Q: What surface does this antibody Fv cover on its target, arthropod tubulin-specific chaperone A?

The target sequence is: MADARIRQLKIKTGIVKRLTKEKSVYEKEVEVEKERMAKMKDTGKDEHTLKRQEEVIQDTAQMVPHCQKGILAAYNDLKEVLESVPDLAEKEDRACQI

The starting Fv is: VH: QVQLVQSGAEVKKPGSSVKVSCKASGYTFTPYPTSWVRQAPGQGLEYLGYIRPFLDETNYNEKFKGRVTITADKSTSTAYMELSSLRSEDTAVYYCARLEEEWGYMTGLDVWGQGTMVTVSS VL: DVVMTQSPLSLPVTLGQPASISCRSSQSLLETDGNNYLNWFQQRPGQSPRRLIYKASNRASGVPDRFSGSGSGTDFTLKISRVEAEDVGVYYCMQSWEEILTFGQGTKLEIK

Here is the predicted structure of the unmutated complex.
């Protein structure tokens, strides 16, 4: 029971850390693709090229809330696991008293 | 159609290395981890590890850490597995497989390559 | 490492009869989201493995409904309600609860 809960903490923490990093990268990629579109407009690129670039921006931007939903799900699971750990802290106190 | 196509069979000497390729088609490669699994003749399945191509993040089964290297080329949608210091017990069929996830949780290996036979003999 | 243990390892079955394969994990595969991260695979002779079941009880796309998965925690079962000739092969359970995946030993299903 306690060892499984510790493993769950490690896995959930890893999910949160990874998705937080991925979200940040997607946010930066959205900004890069917006700058690319602005450059395309300044150089007179045709309507089809601009439309394809707008689709790239939208596809990349969708990943930000997708990551956020996964972060929230993993965070809520992590919080639930942490709330169950009082048994682990209590058992550790008893071992120290012996 | 979603597909993983692997490189052809290899015959290798002990002490050498082998690199197997796995080309993805019919899906967006970068967001999905690619896993590697092997199967010795007449034996069960053994997991080697995976790569997440998005940020080049890898995780290896400790049994193979130090001998296995998994890489990916996002521009060609291709994953690679290299096994070094080959021994006769490394003789196996090597599979790549797409690792499916829901909200960061791993739900399984839903698409498999055809397998690559690697024979290690003197 | 999570150890996956299958039984039986060899399963001769009469055509048209049911088959049942057991899988036990060394640790619970039940997550706080209520899902069990347990897969079943079929490997026909000479072929790559094919996913049958994910999250203990969900059939993968294209898998006949005669295949069903059940169980929770550490004990899981794959059932085939009526074995057909094409079902010959080796069946594996696999945990995806942790990042390094592990498989059961396999159960060889044969028509007797």
């Amino acid at each position: 029971m306690a060892d499984a809960r510790i493993r769950q903490l490690k896995i959930k923490t890893g999910i949160v850390k990874r998705l937080t990093k991925e979200k940040s990268v997607y946010e930066k990629e959205v900004e890069v693709e917006k700058e690319r579109m602005a450059k395309m407009k300044d150089t007179g690129k045709d309507e089809h090229t601009l439309k394809r670039q707008e689709e790239v921006i939208q596809d990349t931007a969708q990943m930000v809330p997708h990551c956020q939903k996964g972060i929230l799900a993993a965070y809520n699971d992590l919080k639930e696991v942490l709330e169950s750990v009082p048994d682990l802290a209590e058992k550790e106190d008893r071992a120290c008293q012996i | 159609q979603v597909q993983l196509v692997q490189s052809g069979a290899e015959v290798k000497k002990p002490g050498s290395s082998v690199k197997v390729s796995c080309k993805a088609s019919g899906y967006t490669f970068t967001p999905y981890p690619t896993s590697w699994v092997r199967q010795a003749p007449g034996q069960g399945l053994e997991y080697l590890g995976y790569i997440r191509p998005f940020l080049d993040e890898t995780n290896y089964n400790e049994k193979f850490k130090g001998r296995v290297t998994i890489t990916a080329d996002k521009s060609t949608s291709t994953a690679y597995m290299e096994l070094s210091s080959l021994r006769s017990e490394d003789t196996a069929v090597y599979y790549c497989a797409r690792l499916e996830e829901e909200w960061g949780y791993m739900t399984g290996l839903d698409v498999w390559g055809q397998g690559t036979m690697v024979t290690v003999s003197s | 490492d999570v150890v996956m243990t299958q039984s039986p390892l060899s399963l001769p079955v009469t055509l048209g009869q049911p088959a049942s394969i057991s899988c036990r994990s060394s640790q619970s595969l039940l997550e706080t989201d209520g899902n069990n991260y347990l897969n079943w695979f079929q490997q026909r002779p000479g072929q790559s493995p094919r996913r049958l079941i994910y999250k203990a009880s969900n059939r993968a796309s294209g898998v006949p409904d005669r295949f069903s998965g059940s169980g929770s925690g550490t004990d899981f079962t794959l059932k085939i309600s009526r074995v057909e000739a094409e079902d010959v092969g080796v069946y594996y359970c696999m945990q995806s609860w942790e990042e390094i995946l592990t498989f059961g030993q396999g159960t060889k299903l044969e028509i007797k």

A: It covers a helical surface that mixes charged and hydrophobic side chains. All structures and binding changes here are computed, not measured. Numbering is sequential along each chain.

Q: Light-chain Trp97 rests against target Arg7 and Gln8. Would Trp97 to Ser make the complex more or less stable?

A: Less stable, by prediction. No reliable pose emerges, but serine is probably too small to replace the ring.

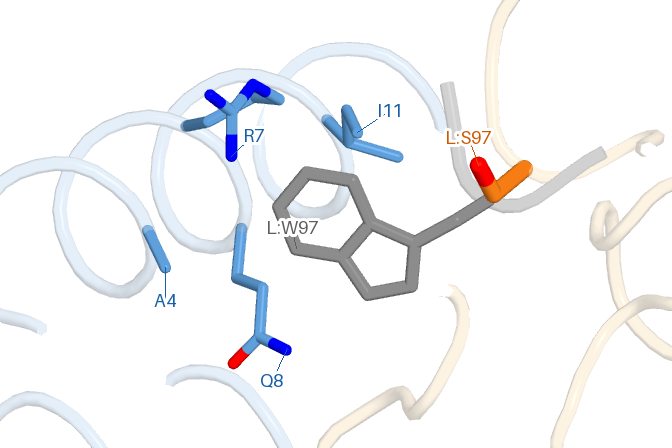
Light-chain Trp97 to Ser near target Arg7, Gln8 and Ile11, with the old side chain gray, the new orange and target residues blue. Dashes in these pictures mark polar contacts in a single prediction; the description keeps to bonds found in a majority of the models.

Q: Heavy-chain Phe54 touches target Glu22, Val25 and Tyr26. Heavy-chain Tyr105 hydrogen-bonds to target Lys12 and Asp77 and lies against Lys12 and Ile15. Is Phe54 to Tyr with Tyr105 to Val beneficial, detrimental or neutral?

A: Detrimental, as modelled. The pose is uncertain, and either mutation could be responsible.

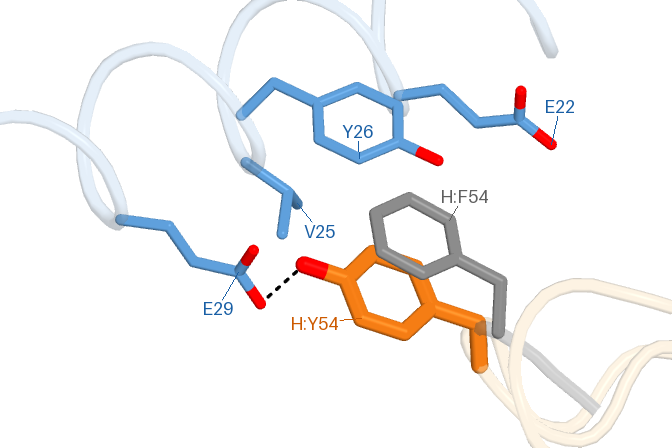
Heavy-chain Phe54 to Tyr near target Glu22, Val25, Tyr26 and Glu29.

Q: Heavy-chain Pro31 has no lasting target contact. Does Pro31 to His gain affinity?

A: Yes, predicted affinity improves, making this the current lead. Histidine settles against target Tyr26 and Met63, probably filling unused space. Heavy-chain Phe54 also reaches target Glu29, and heavy-chain Trp103 reaches target His66.

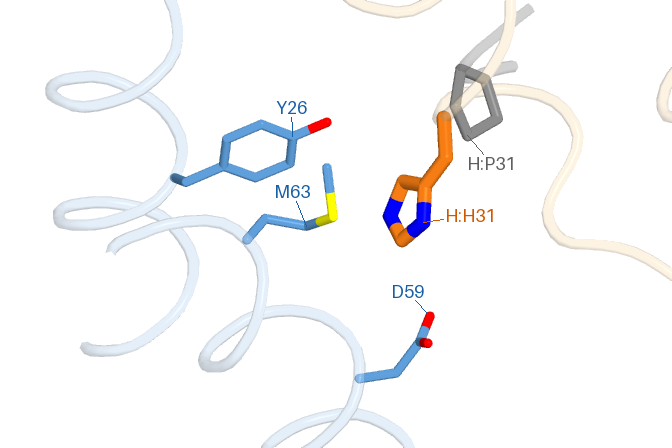
Heavy-chain Pro31 to His near target Tyr26, Asp59 and Met63.

Q: Light-chain Trp97 now covers target Arg7, Gln8 and Ile11. Is the Trp97 to Phe variant stronger or weaker than the current lead?

A: Weaker, in the prediction. Phenylalanine keeps only Arg7, and heavy-chain Tyr105 loses its hydrogen bond to target Asp77. Together with the serine trial, this suggests that tryptophan's breadth matters.

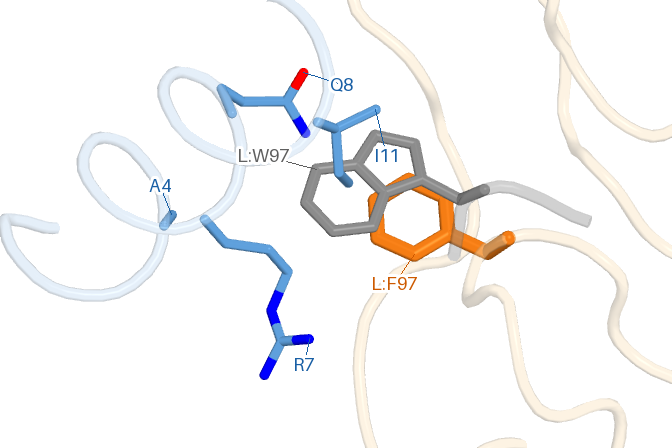
Light-chain Trp97 to Phe near target Arg7, Gln8 and Ile11.

Q: Light-chain Glu98 forms a salt bridge with target Arg7. After Glu98 to Gln, how well does the Fv bind?

A: Less well than before, the prediction suggests. There is no dependable pose, but glutamine is similar in size, so the lost charge is the likely cause.

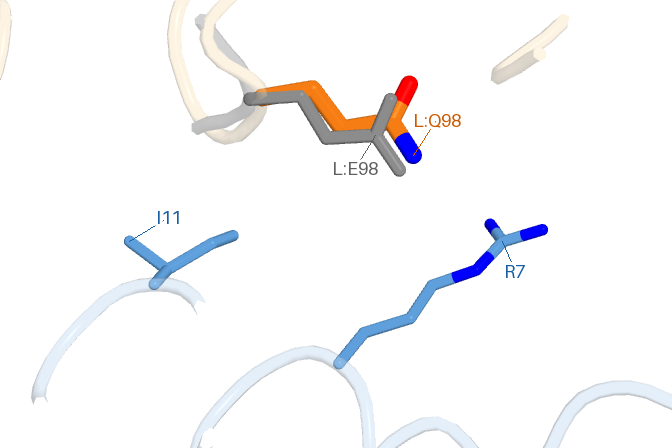
Light-chain Glu98 to Gln, laid onto the earlier design's pose, near target Arg7 and Ile11.

Q: Heavy-chain Leu55 lies against target Lys21, Glu22 and Val25. Is the effect of Leu55 to Ile on affinity positive, negative or null?

A: The computed effect is negative. Branching nearer the backbone may fit poorly, though the structure is too uncertain to say.

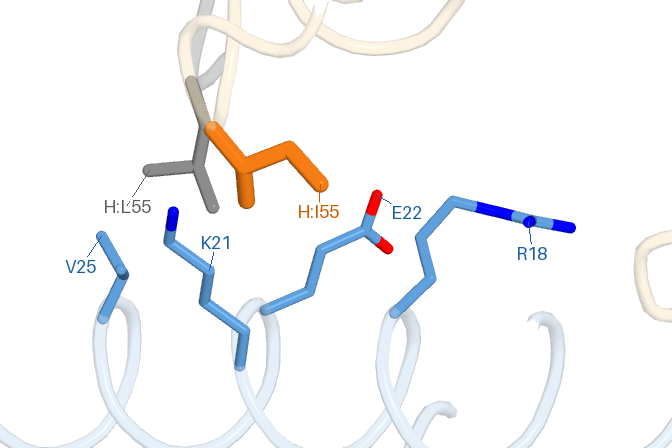
Heavy-chain Leu55 to Ile near target Lys21, Glu22 and Val25.

Q: Heavy-chain Thr28 hydrogen-bonds to target Asp59. Would Thr28 to Gly make the complex more or less stable?

A: About equally stable, by prediction, so the current lead keeps threonine. The bond disappears, perhaps offset by a new one between heavy-chain His31 and target Tyr26.

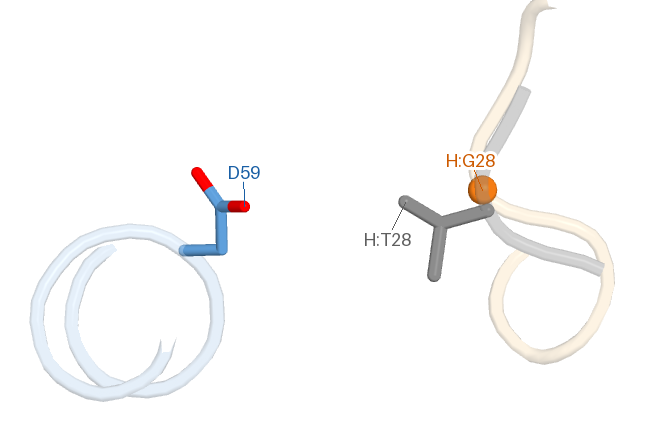
Heavy-chain Thr28 to Gly near target Asp59.

Q: Heavy-chain Phe54 touches target Glu22, Val25, Tyr26 and Glu29, while heavy-chain Glu101 makes a salt bridge with target Arg18. Which label suits Phe54 to Leu with Glu101 to Met?

A: Detrimental, as modelled. Leucine keeps all but Glu29, and methionine only grazes target Arg18 and His66. Losing the salt bridge may outweigh a new hydrogen bond from the heavy-chain Gly104 backbone to Arg18, but the mutations' effects cannot be separated.

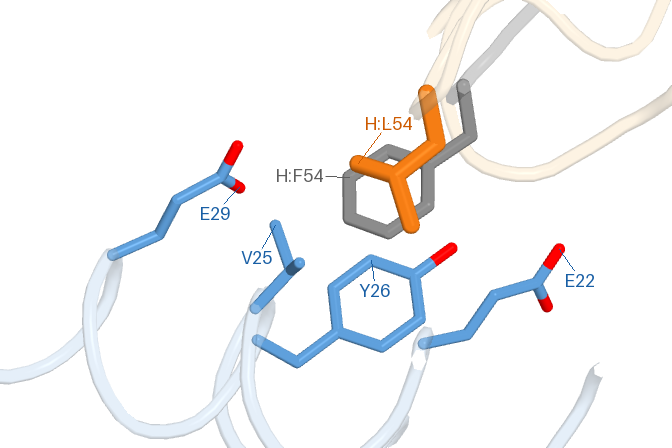
Heavy-chain Phe54 to Leu near target Glu22, Val25, Tyr26 and Glu29.

Q: Starting from those same phenylalanine contacts, does heavy-chain Phe54 to Val gain affinity?

A: Yes, predicted affinity improves, and valine joins the current lead. It retains target Glu22, Val25 and Tyr26. The heavy-chain Gly104 backbone again bonds to target Arg18, while light-chain Trp97 loses target Gln8. A compact side chain may seat the loop more comfortably against the helix.

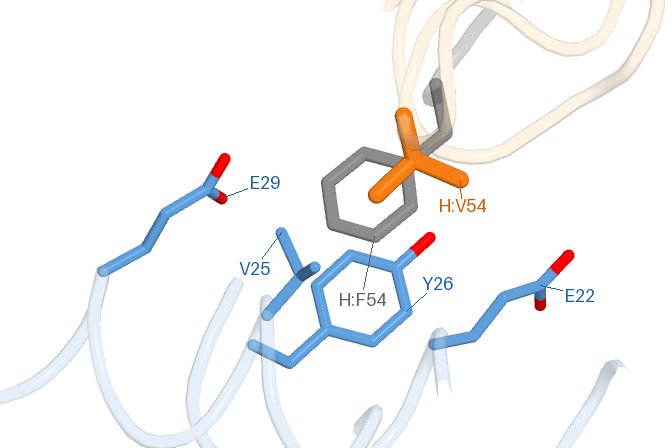
Heavy-chain Phe54 to Val near target Glu22, Val25, Tyr26 and Glu29.

Q: Heavy-chain Arg52 presses against target Arg18, a like charge, and forms a salt bridge with target Glu22. Does Arg52 to Phe give a stronger or weaker binder?

A: Weaker, in the prediction. Phenylalanine touches both residues, but the salt bridge is gone, and heavy-chain His31 slips off target Asp59 and Met63. The bridge seems worth more than relief from the repulsion.

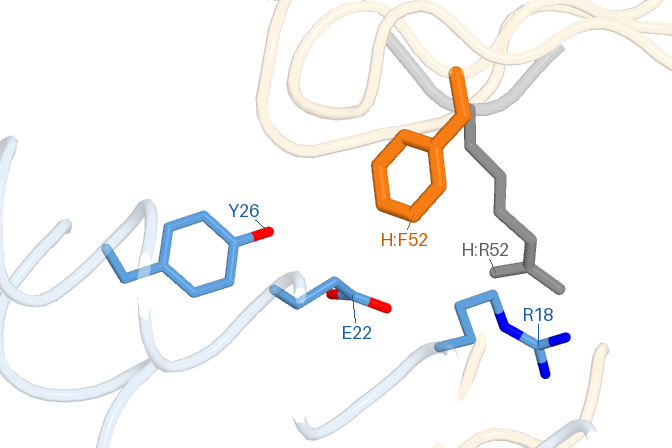
Heavy-chain Arg52 to Phe near target Arg18, Glu22 and Tyr26.

Q: Heavy-chain His31 nestles against target Tyr26, Asp59 and Met63. After His31 to Arg, how well does the Fv bind?

A: It is expected to bind far less well. Arginine keeps only Met63, and heavy-chain Thr28 loses its bond to target Asp59. The side chain is probably too long for this niche.

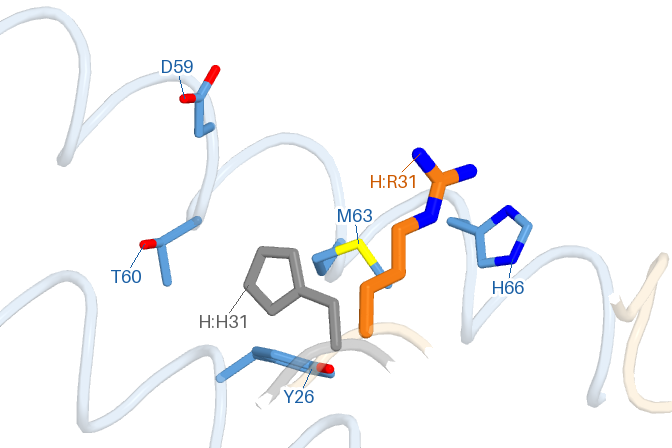
Heavy-chain His31 to Arg near target Tyr26, Asp59 and Met63.

Q: Heavy-chain His31 has those same contacts, and the heavy-chain Gly104 backbone bonds to target Arg18. Is the effect of His31 to Tyr with Gly104 to Leu positive, negative or null?

A: The computed effect is strongly negative. Tyrosine keeps only target Met63, while leucine reaches target Ile15, Leu19, Gly70 and Ala74. Heavy-chain Thr28 and Glu57 lose their respective links to target Asp59 and Lys21. Added bulk at either position may displace the loops.

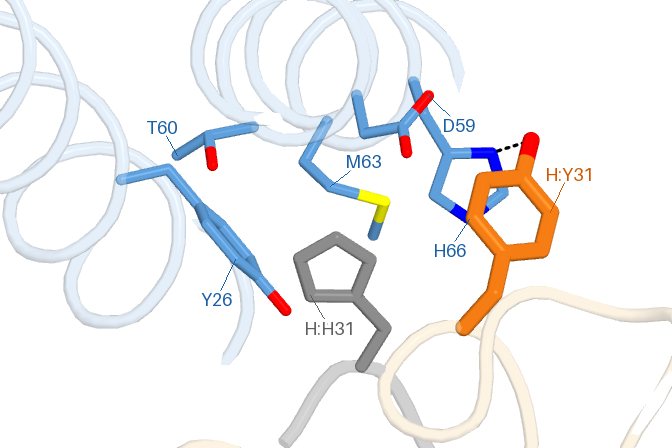
Heavy-chain His31 to Tyr near target Tyr26, Asp59 and Met63.

Q: The heavy-chain Thr30 backbone hydrogen-bonds to target Tyr26, and heavy-chain Glu101 pairs with target Arg18. Would Thr30 to Val with Glu101 to Asp make the complex more or less stable?

A: Less stable, by prediction. Valine merely brushes Tyr26, aspartate scarcely reaches target Arg18 and His66, and heavy-chain Glu57 loses its bridge to target Lys21. Aspartate may be too short despite its charge, though valine could share the blame.

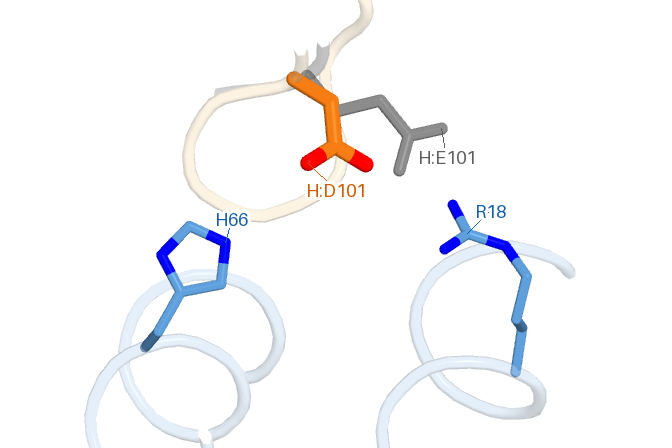
Heavy-chain Glu101 to Asp near target Arg18 and His66.

Q: Heavy-chain Leu55 now touches target Lys21 and Glu22. Is Leu55 to Trp beneficial, detrimental or neutral?

A: Highly detrimental, as modelled, with no trustworthy pose to explain it. Since isoleucine also loses ground, this spot may need leucine's particular shape.

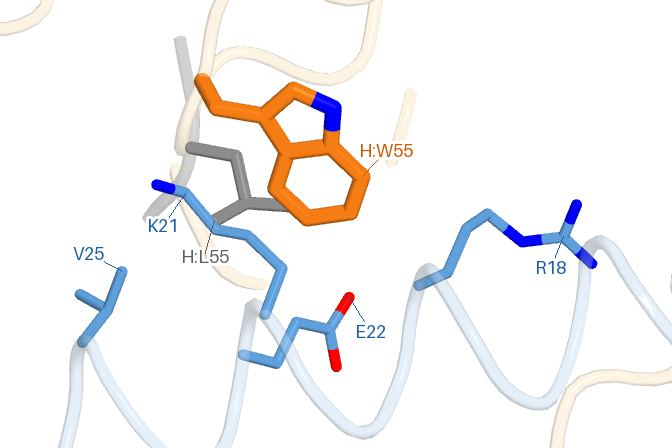
Heavy-chain Leu55 to Trp near target Lys21, Glu22 and Val25.

Q: Heavy-chain Val54 sits against target Glu22, Val25 and Tyr26. Does Val54 to Met gain affinity?

A: No, it reduces predicted affinity. Methionine keeps Val25 and Tyr26 but loses Glu22, suggesting that a long, flexible chain fits less snugly.

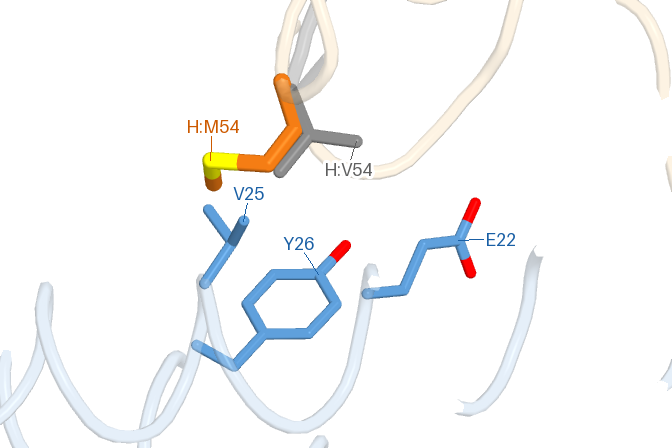
Heavy-chain Val54 to Met near target Glu22, Val25 and Tyr26.

Q: Heavy-chain Tyr105 hydrogen-bonds to target Lys12 and Asp77 and touches Ile15. Light-chain Glu31 forms a salt bridge with that lysine. Does Tyr105 to Met with Glu31 to Ser give a stronger or weaker binder?

A: Stronger, in the prediction, and both enter the current lead. Methionine lies across target Ile11 and Ile15, and serine hydrogen-bonds to Lys12. Light-chain Thr32 loses its bond to Lys12, but its backbone and that of light-chain Leu30 now bond to target Gln8. Better hydrophobic matching or a reseated light-chain loop could explain the gain, so neither mutation earns the credit alone.

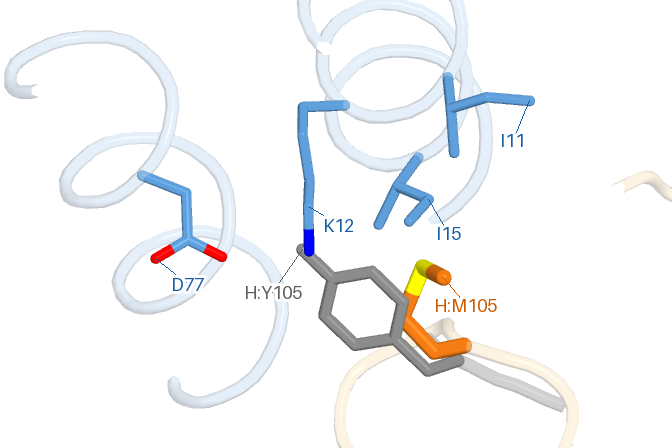
Heavy-chain Tyr105 to Met near target Ile11, Lys12, Ile15 and Asp77.

Q: Heavy-chain Arg52 still touches target Arg18 and bridges to Glu22, and heavy-chain Val54 meets target Glu22, Val25 and Tyr26. After Arg52 to Trp with Val54 to His, how well does the Fv bind?

A: It is expected to bind far less well. Tryptophan touches and hydrogen-bonds to Glu22, while histidine contacts target Val25, Tyr26 and Glu29. The lost salt bridge and the bulkier replacement for valine may both contribute.

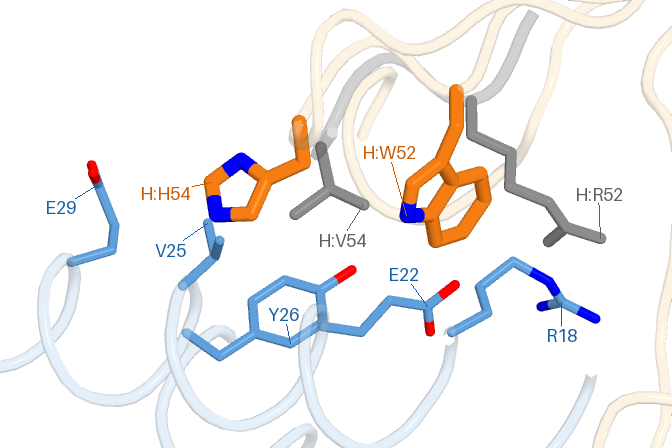
Heavy-chain Arg52 to Trp and Val54 to His near target Arg18, Glu22, Val25, Tyr26 and Glu29.

Q: Which design ranks highest overall?

A: The one carrying heavy-chain Pro31 to His, Phe54 to Val and Tyr105 to Met, plus light-chain Glu31 to Ser. It is predicted to bind far better than the start, with a confidently modelled interface.

Its sequence is: VH: QVQLVQSGAEVKKPGSSVKVSCKASGYTFTHYPTSWVRQAPGQGLEYLGYIRPVLDETNYNEKFKGRVTITADKSTSTAYMELSSLRSEDTAVYYCARLEEEWGMMTGLDVWGQGTMVTVSS VL: DVVMTQSPLSLPVTLGQPASISCRSSQSLLSTDGNNYLNWFQQRPGQSPRRLIYKASNRASGVPDRFSGSGSGTDFTLKISRVEAEDVGVYYCMQSWEEILTFGQGTKLEIK

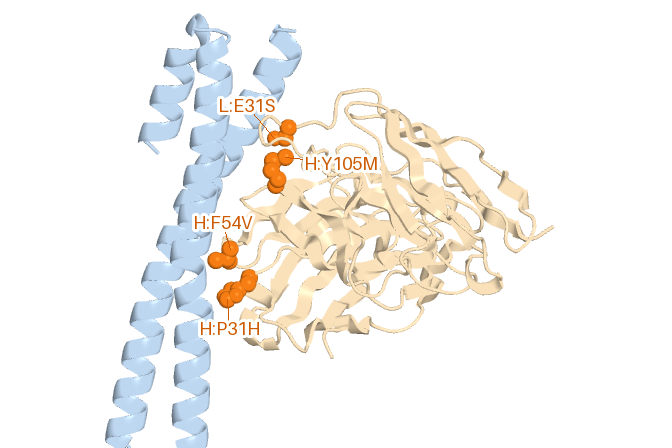
The final complex, with the target pale blue, the binder pale orange and side chains that differ from the start as orange spheres.

Q: What does this target want from a binder?

A: In the heavy chain, the predictions favor a close fit: histidine at 31 against target Tyr26, Asp59 and Met63, compact valine at 54 and leucine at 55. They also favor keeping heavy-chain Arg52 paired with target Glu22 and, less certainly, heavy-chain Glu101 with target Arg18.

In the light chain, they favor broad Trp97 and negatively charged Glu98 around target Arg7. Light-chain Ser31 beside target Lys12 is favored in combination with heavy-chain Met105 over target Ile11 and Ile15.

They argue against shrinking light-chain Trp97, removing the charges that face target Arg7 and Glu22, or putting longer or bulkier side chains at heavy-chain positions 31, 54 and 55.